Fitting a nanobody to a bacterial SDR oxidoreductase

The surface this nanobody covers is mostly helical, with small and aliphatic side chains lying among polar and charged ones. It belongs to a bacterial SDR family NAD(P)-dependent oxidoreductase, and the sequence shown may be just one domain of that protein.

Target sequence: MFTSIAGRAVVVTGGSRGIGKGIAAVFACNGARVLITGRSEQDLAATAEELGVSYLAADVASKADCQLVAGCAADRLGGIDVLCANAGIFPDTRLADITEEDIDHVLGTNLKVTILSVQACLPLLARSGRGRVILTSSITGPITGYPGWTHYGASKAGQLGFMLPESPEAVS

Starting nanobody: EVQLVESGGGLVQAGGSLRLSCAASGSISSISSMGWYRQAPGKQRVVVASITDDGSTHYSNSVKGRFTISRDNAKNTVYLQMNSLKPEDTAVYYCWLYDDYGDNYWGQGTQVTVSS

Modelled complex:
């Protein structure tokens, strides 16, 4: 609320539907320049038209695709100030019924897409001088009390922001 | 700092082949990935293929099995071998490079037209 987001360059992975679309809508409504990504060009195009944002069809389980997302953001948005690492899968199984294999699959997939997205965007976030990472994949699943990669990813972006001349969000 | 020079586009009949080349010059030791986008009329640019510095490759589903990306590290050149071309492969093909410092570089694009 106290920090203007107008003109900030924002990337939202998994931004065509659900929580990612909601995040993209809030940023766009407040004057940010937004790029959404996902695997379905049709869903992305529809959401991008609705919200007045840019889109790129990409598979963020691919390192090179994450780098293409970062490059696209640099070209279309002028850089990256915020990465919302939202892409992931969500189990549709009740918590009591989730198998160990289901847990490993969800955590492995969501961890991979989060790490690769942050890794690819990190140089641009650092160059921003006010770069910030928002992680939603571990919070939005039915597995409550899994704080690891959300805190870990935020810790990594914070360490990089600490190494820059200016703190992330507090600088504009 | 890094410049990309592309070649190999043109007109080809369906079922034919083309080979695109893109040579990078400048600070090559910092290259993380190279690859190819394409942009068909009225569409956004989409990834076609990419290759990382460790040799890992990725292909879009529409070209998998028909296209092969390769890289000559001694020449800092990326290639796209395009076989079994279809009219839907018609697009402007852009060479792309991403370095370890977060900078990306683009070629000027080369037209590939596949006639039926």
């Amino acid at each position: 609320m106290f920090t203007s987001i107008a003109g900030r360059a924002v990337v939202v992975t998994g931004g065509s539907r659900g929580i990612g679309k909601g995040i993209a809508a809030v940023f766009a409504c407040n004057g940010a320049r937004v790029l959404i990504t996902g695997r379905s060009e049709q869903d992305l195009a529809a959401t991008a038209e609705e919200l007045g944002v840019s889109y790129l069809a990409a598979d963020v389980a691919s390192k090179a695709d994450c780098q293409l997302v970062a490059g696209c953001a640099a070209d279309r948005l002028g850089g990256i100030d915020v990465l919302c690492a939202n892409a992931g899968i969500f189990p549709d199984t009740r918590l009591a019924d989730i198998t160990e294999e289901d847990i490993d699959h969800v955590l492995g997939t969501n961890l991979k897409v989060t790490i690769l997205s942050v890794q690819a965007c990190l140089p641009l976030l650092a160059r921003s001088g006010r770069g910030r990472v928002i992680l939603t994949s571990s919070i939005t699943g039915p597995i409550t009390g899994y704080p690891g990669w959300t805190h870990y990813g935020a810790s990594k972006a914070g360490q990089l922001g600490f190494m820059l001349p200016e703190s992330p969000e507090a600088v504009s | 700092e890094v410049q990309l020079v592309e070649s190999g586009g043109g007109l080809v009949q369906a079922g034919g082949s083309l080979r695109l080349s893109c040579a990078a010059s400048g600070s090559i030791s910092s290259i993380s990935s190279m690859g190819w986008y394409r942009q068909a009329p009225g569409k956004q640019r989409v990834v076609v293929a990419s290759i990382t510095d460790d040799g890992s490759t990725h292909y879009s589903n529409s070209v998998k099995g028909r296209f092969t990306i390769s890289r000559d590290n001694a020449k800092n050149t990326v290639y796209l071998q395009m076989n079994s071309l279809k009219p839907e492969d018609t697009a402007v093909y852009y060479c792309w490079l991403y370095d370890d410092y977060g900078d990306n570089y683009w070629g000027q694009g080369t037209q590939v037209t596949v006639s039926s």

Numbering runs sequentially along each chain and follows no antibody scheme. Every structure and verdict here comes from computation, and none from a laboratory measurement.

At the start, the binder's Tyr37, Val47 and Trp96 gather on the target's Leu68, while its Ser32 and Ser33 hydrogen bond to target Gln67. Its CDR3 loop also reaches target Arg127. Each trial makes one or more replacements in the best binder so far, called the baseline.

What happens when T52R in CDR2 is combined with Y101H in CDR3? The design ranks far worse. In the baseline, binder Thr52 grazes target Lys63, and the backbone of binder Tyr101 hydrogen bonds to target Arg127. The variant cannot be placed reliably on the target. An arginine near a lysine may be repelled, but the two replacements cannot be judged separately.

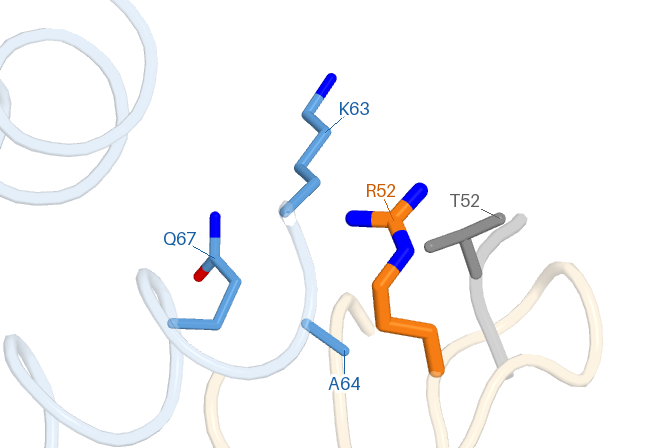
T52R near target Lys63, Ala64 and Gln67, with the old side chain gray, the new one orange and target residues blue. Only one of the repeated predictions is pictured each time, with dashes for its possible hydrogen bonds; the text follows the consensus of the predictions, so the two can differ.

What does Y101L do by itself? Predicted affinity increases, and this design becomes the baseline. Binder Leu101 keeps the hydrogen bond to target Arg127, which is made by the backbone and so needs no tyrosine ring. Binder Ser32 loses its bond to target Gln67, and the contacts do not explain the gain.

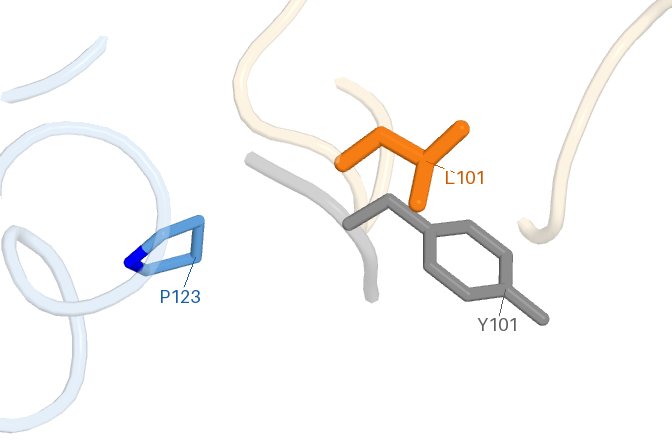
Y101L beside target Pro123.

With leucine carried forward, how do D54Q and N104H fare? The calculation disfavors them. Binder Asp54 forms a salt bridge with target Lys63, whereas neutral glutamine finds no lasting partner. Binder His104 still rests on target Gly71 but lacks the asparagine's hydrogen bond to that backbone. The nanobody also shifts, and its Tyr37 leaves target Leu68. Any of these losses could contribute.

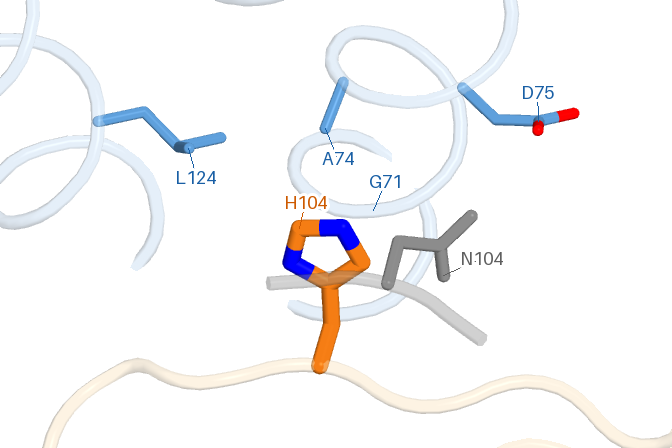
N104H with target Gly71, Ala74, Asp75 and Leu124.

What of two smaller side chains, S50G and W96I? Predicted affinity decreases sharply. Binder Trp96 lies against target Leu68 and Gly71, while binder Ser50 only brushes target Ala64. No trustworthy arrangement emerges for the variant. A glycine leaves a flat spot on a helix that a broad ring can cover, and isoleucine may cover it poorly, though S50G could share the blame.

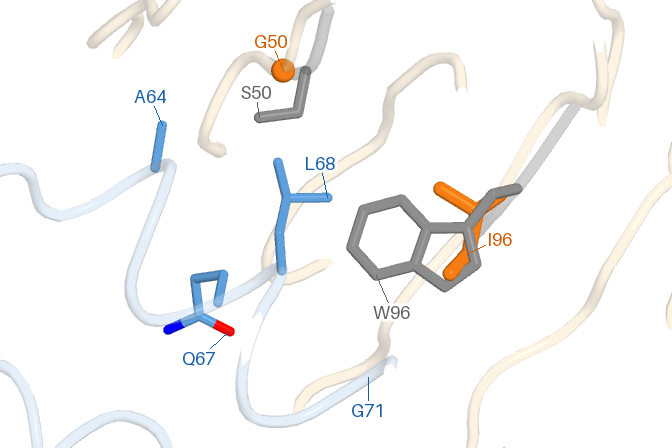
W96I and S50G with target Ala64, Gln67, Leu68 and Gly71.

Suppose two serines take on charges, through S32D and S50R? This is predicted to be very damaging. The binder's Ser32 and Ser50 make only glancing contact with target Gln67 and Ala64, respectively, and the variant's position is uncertain. Perhaps these sites lack the room, or the access to water, that charged groups need.

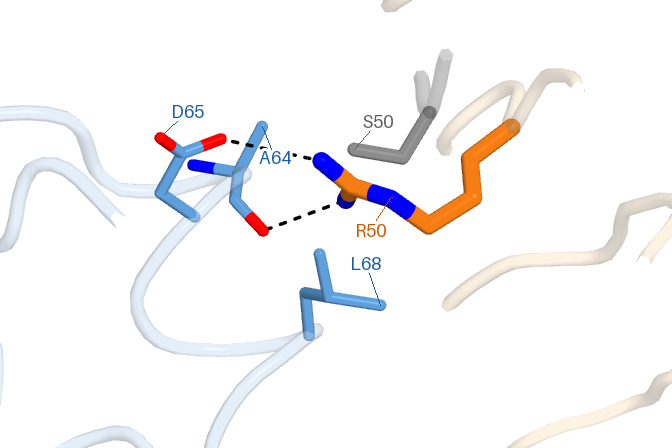
S50R near target Ala64, Asp65 and Leu68.

What follows from reversing a single charge with D54K? The design ranks worse. The salt bridge from binder Asp54 to target Lys63 disappears, and the new lysine makes no consistent contact. Some contacts form elsewhere, while binder Tyr98 comes away from target Ala70. Since the glutamine variant also loses the bridge and also falls behind, a negative charge here probably helps.

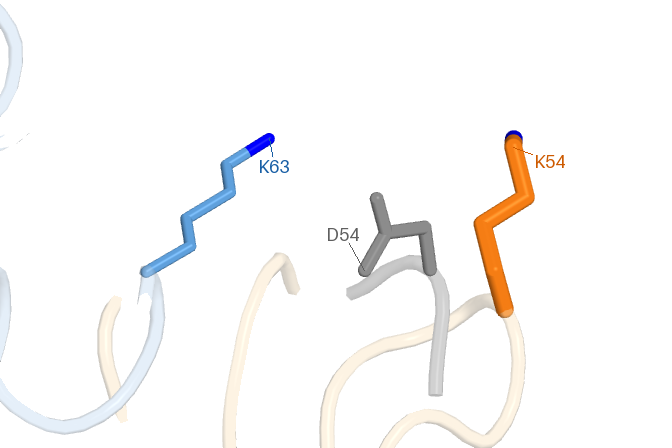
D54K beside target Lys63.

How does S50R behave alongside Y98S? The pair is strongly disfavored by the calculation. Binder Tyr98 covers target Ala70 and Gly71 and hydrogen bonds to the backbone of target Ala120. Serine is probably too short for either role, although the modelled complex is too uncertain to inspect. Arg50 has already appeared in a heavy loss, so this one cannot be assigned to position 98 alone.

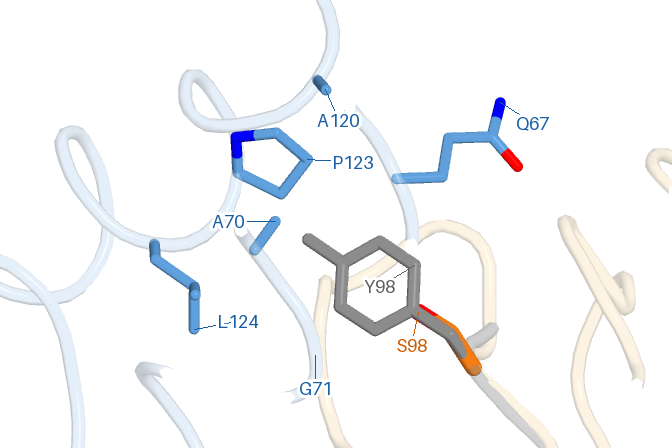
Y98S, laid onto the earlier design's pose, with target Ala70, Gly71 and Ala120.

And if that tyrosine becomes threonine, in D53E with Y98T? Predicted affinity decreases. Binder Thr98 merely skims target Gln67, giving up the ring's packing and hydrogen bond, and binder Glu53 loses the aspartate's faint contact with target Lys63. The nanobody moves, and its Leu101 no longer bonds to target Arg127. The missing ring is a plausible cause.

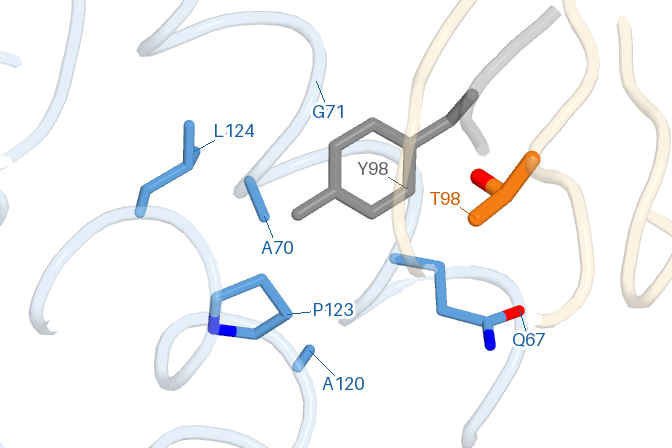
Y98T with target Gln67, Ala70, Gly71 and Ala120.

What if one aspartate goes and another arrives, with D53I and W96D? The design ranks far worse. Binder Asp53 has only marginal contact with target Lys63, but Trp96 covers the target's Leu68 and Gly71. The variant has no dependable placement. Burying a carboxylate against a nonpolar surface is generally costly, which makes W96D the likelier culprit, though it is not tested alone.

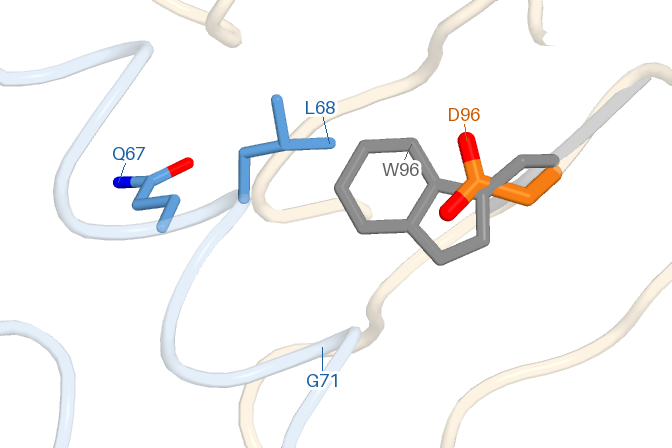
W96D, laid onto the earlier design's pose, with target Gln67, Leu68 and Gly71.

Where does Y98T land when its partner is S56A? It is disfavored again. Binder position 56 brushes target Ala64 as either serine or alanine, while Thr98 holds no stable contact with the target. Both threonine variants lose the contacts with target Ala70, Gly71 and Ala120, strengthening the inference that this position needs a larger side chain.

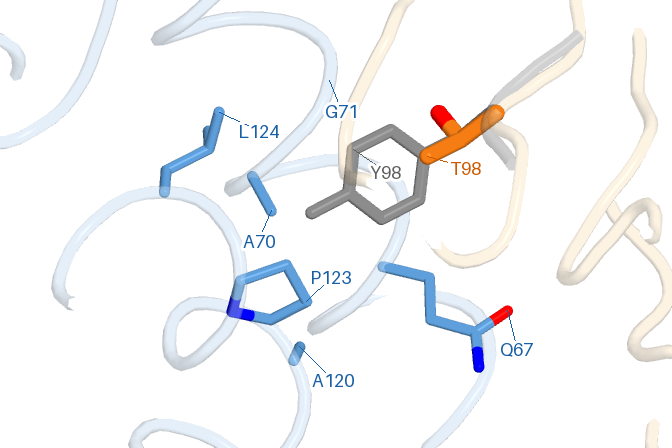
Y98T shown among target Ala70, Gly71, Pro123 and Leu124.

What comes of exchanging a hydroxyl for more hydrocarbon with T52I? The replacement is predicted to be damaging. Binder Thr52 sits against target Lys63 and Ala64 in this baseline. Isoleucine keeps both and adds target Gln67, and the binder's framework gains contacts too. These changes do not explain the decline, and they show that touching more of the target need not improve a design.

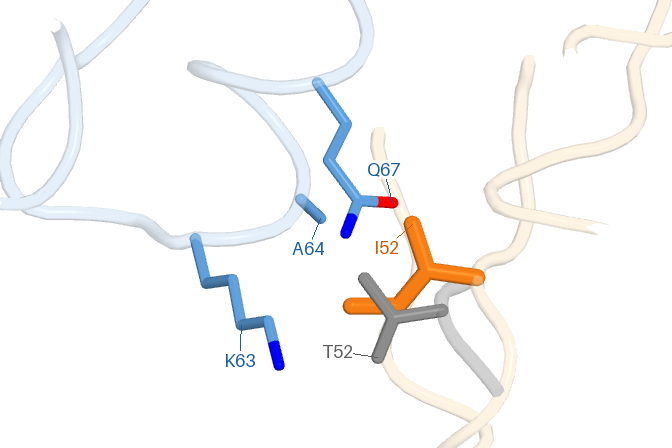
T52I with target Lys63, Ala64 and Gln67.

How does the picture change when T52I comes with G102I? Predicted affinity falls far below the baseline's. Binder Gly102 lies just within reach of target Ala74, Pro123, Leu124 and Arg127, and the variant settles into no convincing position. Because T52I alone costs less, G102I appears to add harm, perhaps by crowding this corner or by restricting a turn that glycine allows.

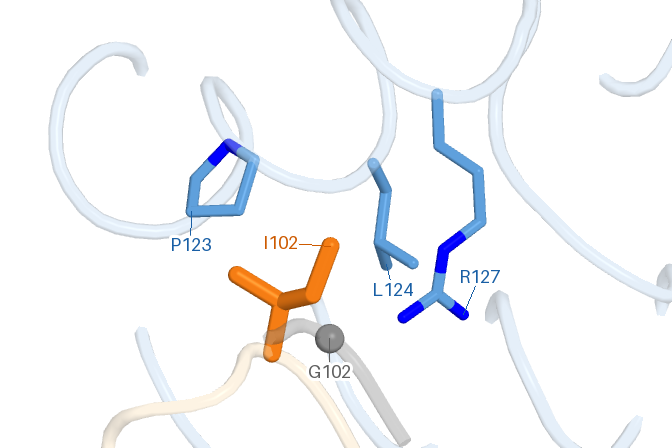
G102I near target Pro123, Leu124 and Arg127.

What about S56Y together with Y98F? The calculation favors the pair, and both enter the baseline. Binder Phe98 lacks the hydrogen bond to target Ala120 but keeps a ring against target Gln67 and Ala70. Binder Tyr56 has no regular partner, where serine grazed target Ala64. The binder's Ser32 and Ser33 gain contacts with target Gln67 and Ala64, respectively. The hydroxyl at position 98 seems dispensable, though neither replacement can claim the gain alone.

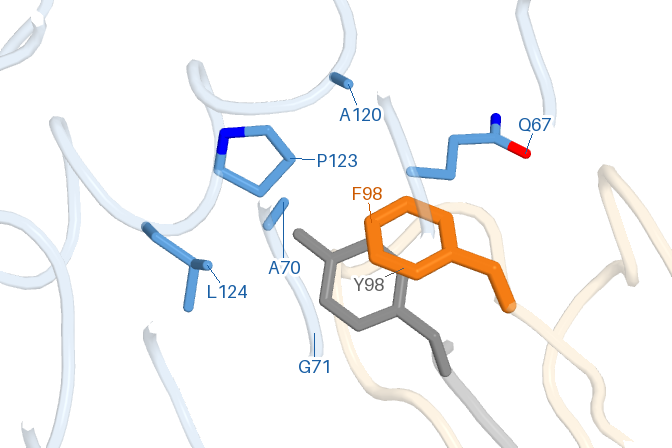
Y98F with target Gln67, Ala70, Gly71 and Ala120.

What happens if Y56S restores the serine while D103N removes a charge? The design ranks better and becomes the baseline. Binder Ser56 now nestles against target Ala64 and hydrogen bonds to its backbone. Binder Asn103 meets target Arg127 with a hydrogen bond in place of a salt bridge. The nanobody shifts, giving up a few contacts while bringing its Val47 and Ser50 onto target Leu68 and its Ser33 against target Gln67. This seating may account for the gain, which belongs to the pair.

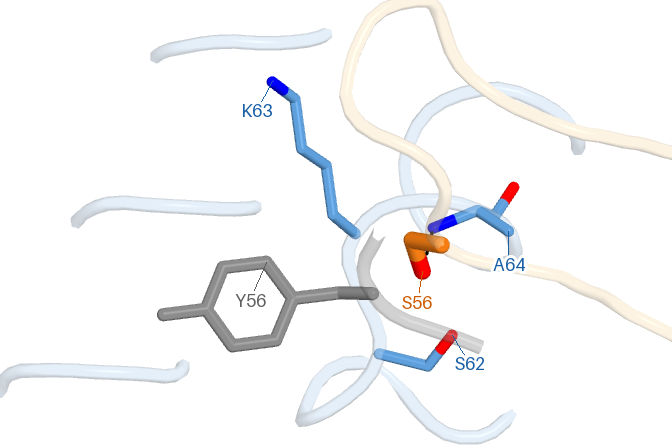
Y56S near target Ser62, Lys63 and Ala64.

How does a nearby charge reversal, D100R, turn out? It is predicted to be severely damaging. Binder Asp100 hardly reaches target Pro123, and arginine finds no lasting contact. Elsewhere, binder Gly102 loses its backbone bond to target Arg127, and binder Ser50 leaves target Leu68. The added positive charge may disturb the loop or sit badly near Arg127, but the direct contacts say little.

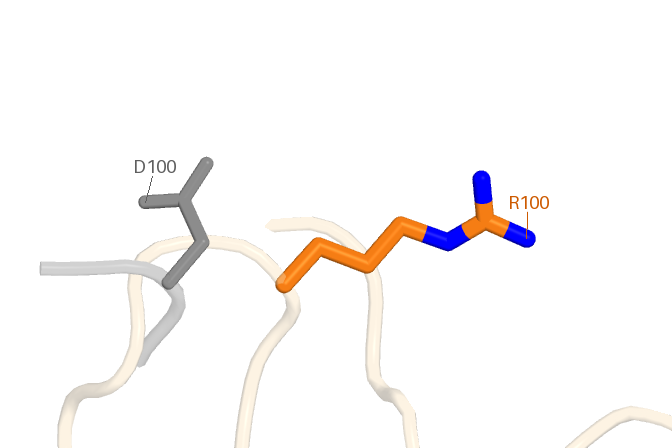
D100R, with no target residue close enough to be drawn.

What do S56W and T57V bring to CDR2? Predicted affinity decreases. Binder Trp56 loses the serine's hydrogen bond and packing at target Ala64, and Val57 loses the threonine's light touch on target Ser62 and Ala64. The binder's Val47 and Ser50 come off target Leu68. The contacts resemble those of the Tyr56 design, suggesting that a bulky ring here prevents the seating seen in the baseline.

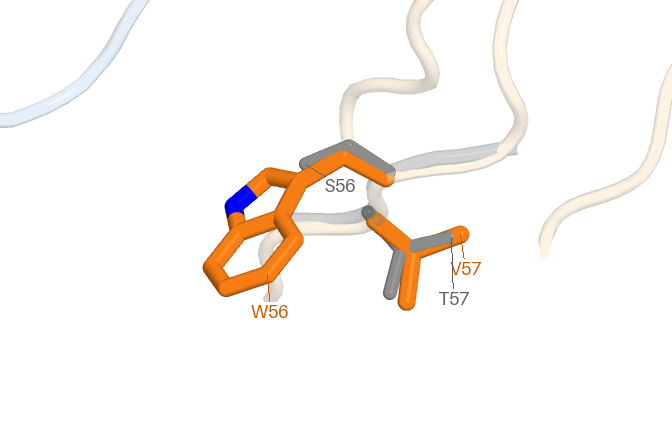
S56W and T57V, with the old binder laid onto the new pose and no target residue close enough to be drawn.

How does the interface respond to S33L with H58N? The design is heavily disfavored. Binder Leu33 contacts target Gln67 and Leu68 but lacks the serine's hydrogen bond to Gln67. Binder Asn58 keeps a hydrogen bond to target Asp65 but loses the histidine's packing there and on Leu68. The binder's Thr52 and Asp53 also lose their packing and salt bridge with target Lys63. New contacts from binder Trp96 and Trp106 apparently do not compensate.

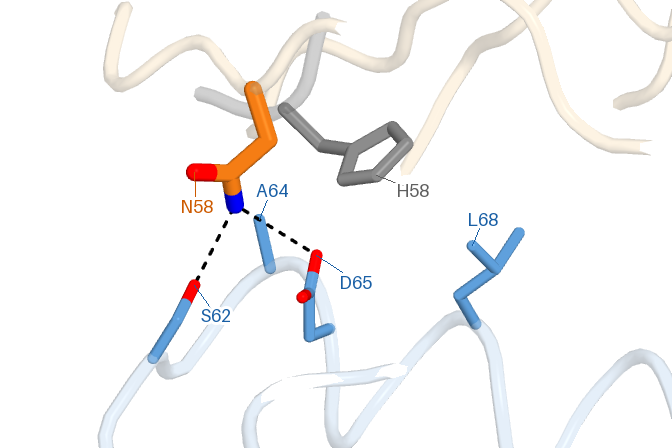
H58N with target Ser62, Ala64, Asp65 and Leu68.

What does T52L do on its own? The design ranks far worse. Like threonine, binder Leu52 lies against target Lys63 and Ala64, but neighbouring Asp53 loses its salt bridge to that lysine and Asp54 stops packing against it. Binder Ser33 also loses its packing on target Gln67. Every variant with arginine, isoleucine or leucine at position 52 falls behind, so threonine's small size or its hydroxyl probably suits this spot.

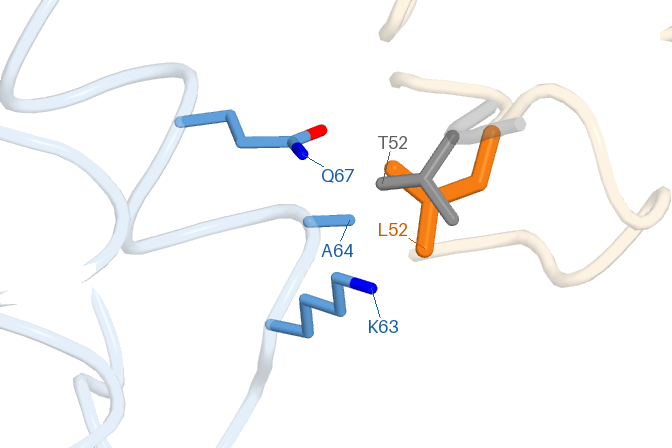
T52L with target Lys63, Ala64 and Gln67.

The best design overall is the one reached through Y56S and D103N. It differs from the start by Y98F, Y101L and D103N, ranks far better, and has a confidently predicted interface.

Final nanobody: EVQLVESGGGLVQAGGSLRLSCAASGSISSISSMGWYRQAPGKQRVVVASITDDGSTHYSNSVKGRFTISRDNAKNTVYLQMNSLKPEDTAVYYCWLFDDLGNNYWGQGTQVTVSS

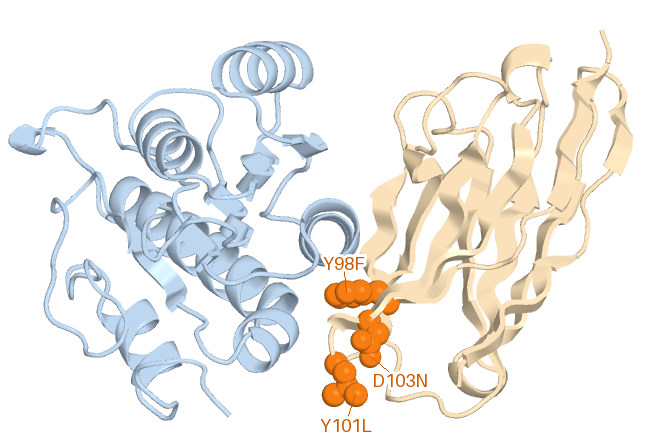
The whole final complex, with the target pale blue, the binder pale orange and the side chains that differ from the start as orange spheres.

What, then, does this target want from a binder? The predictions favor nonpolar cover for its Leu68, Ala70 and Gly71, supplied by binder Trp96 and Phe98 with help from Tyr37 and Val47. Around that centre they favor acidic binder residues at 53 and 54 facing target Lys63, and compact Thr52 and Ser56 against target Ala64. Polar contacts complete the site, with binder Ser33 bonding to target Gln67, His58 to target Asp65, and Asn104 to the backbone of target Gly71. Target Arg127 is met by binder Asn103 and the backbone of Leu101 and Gly102, with no salt bridge required.

The predictions argue against larger aliphatic side chains at binder position 52 and positive charges at 54 or 100. On the less direct evidence of paired replacements, they also discourage removing the rings at 96 and 98, placing arginine at 50, and adding bulk at 102.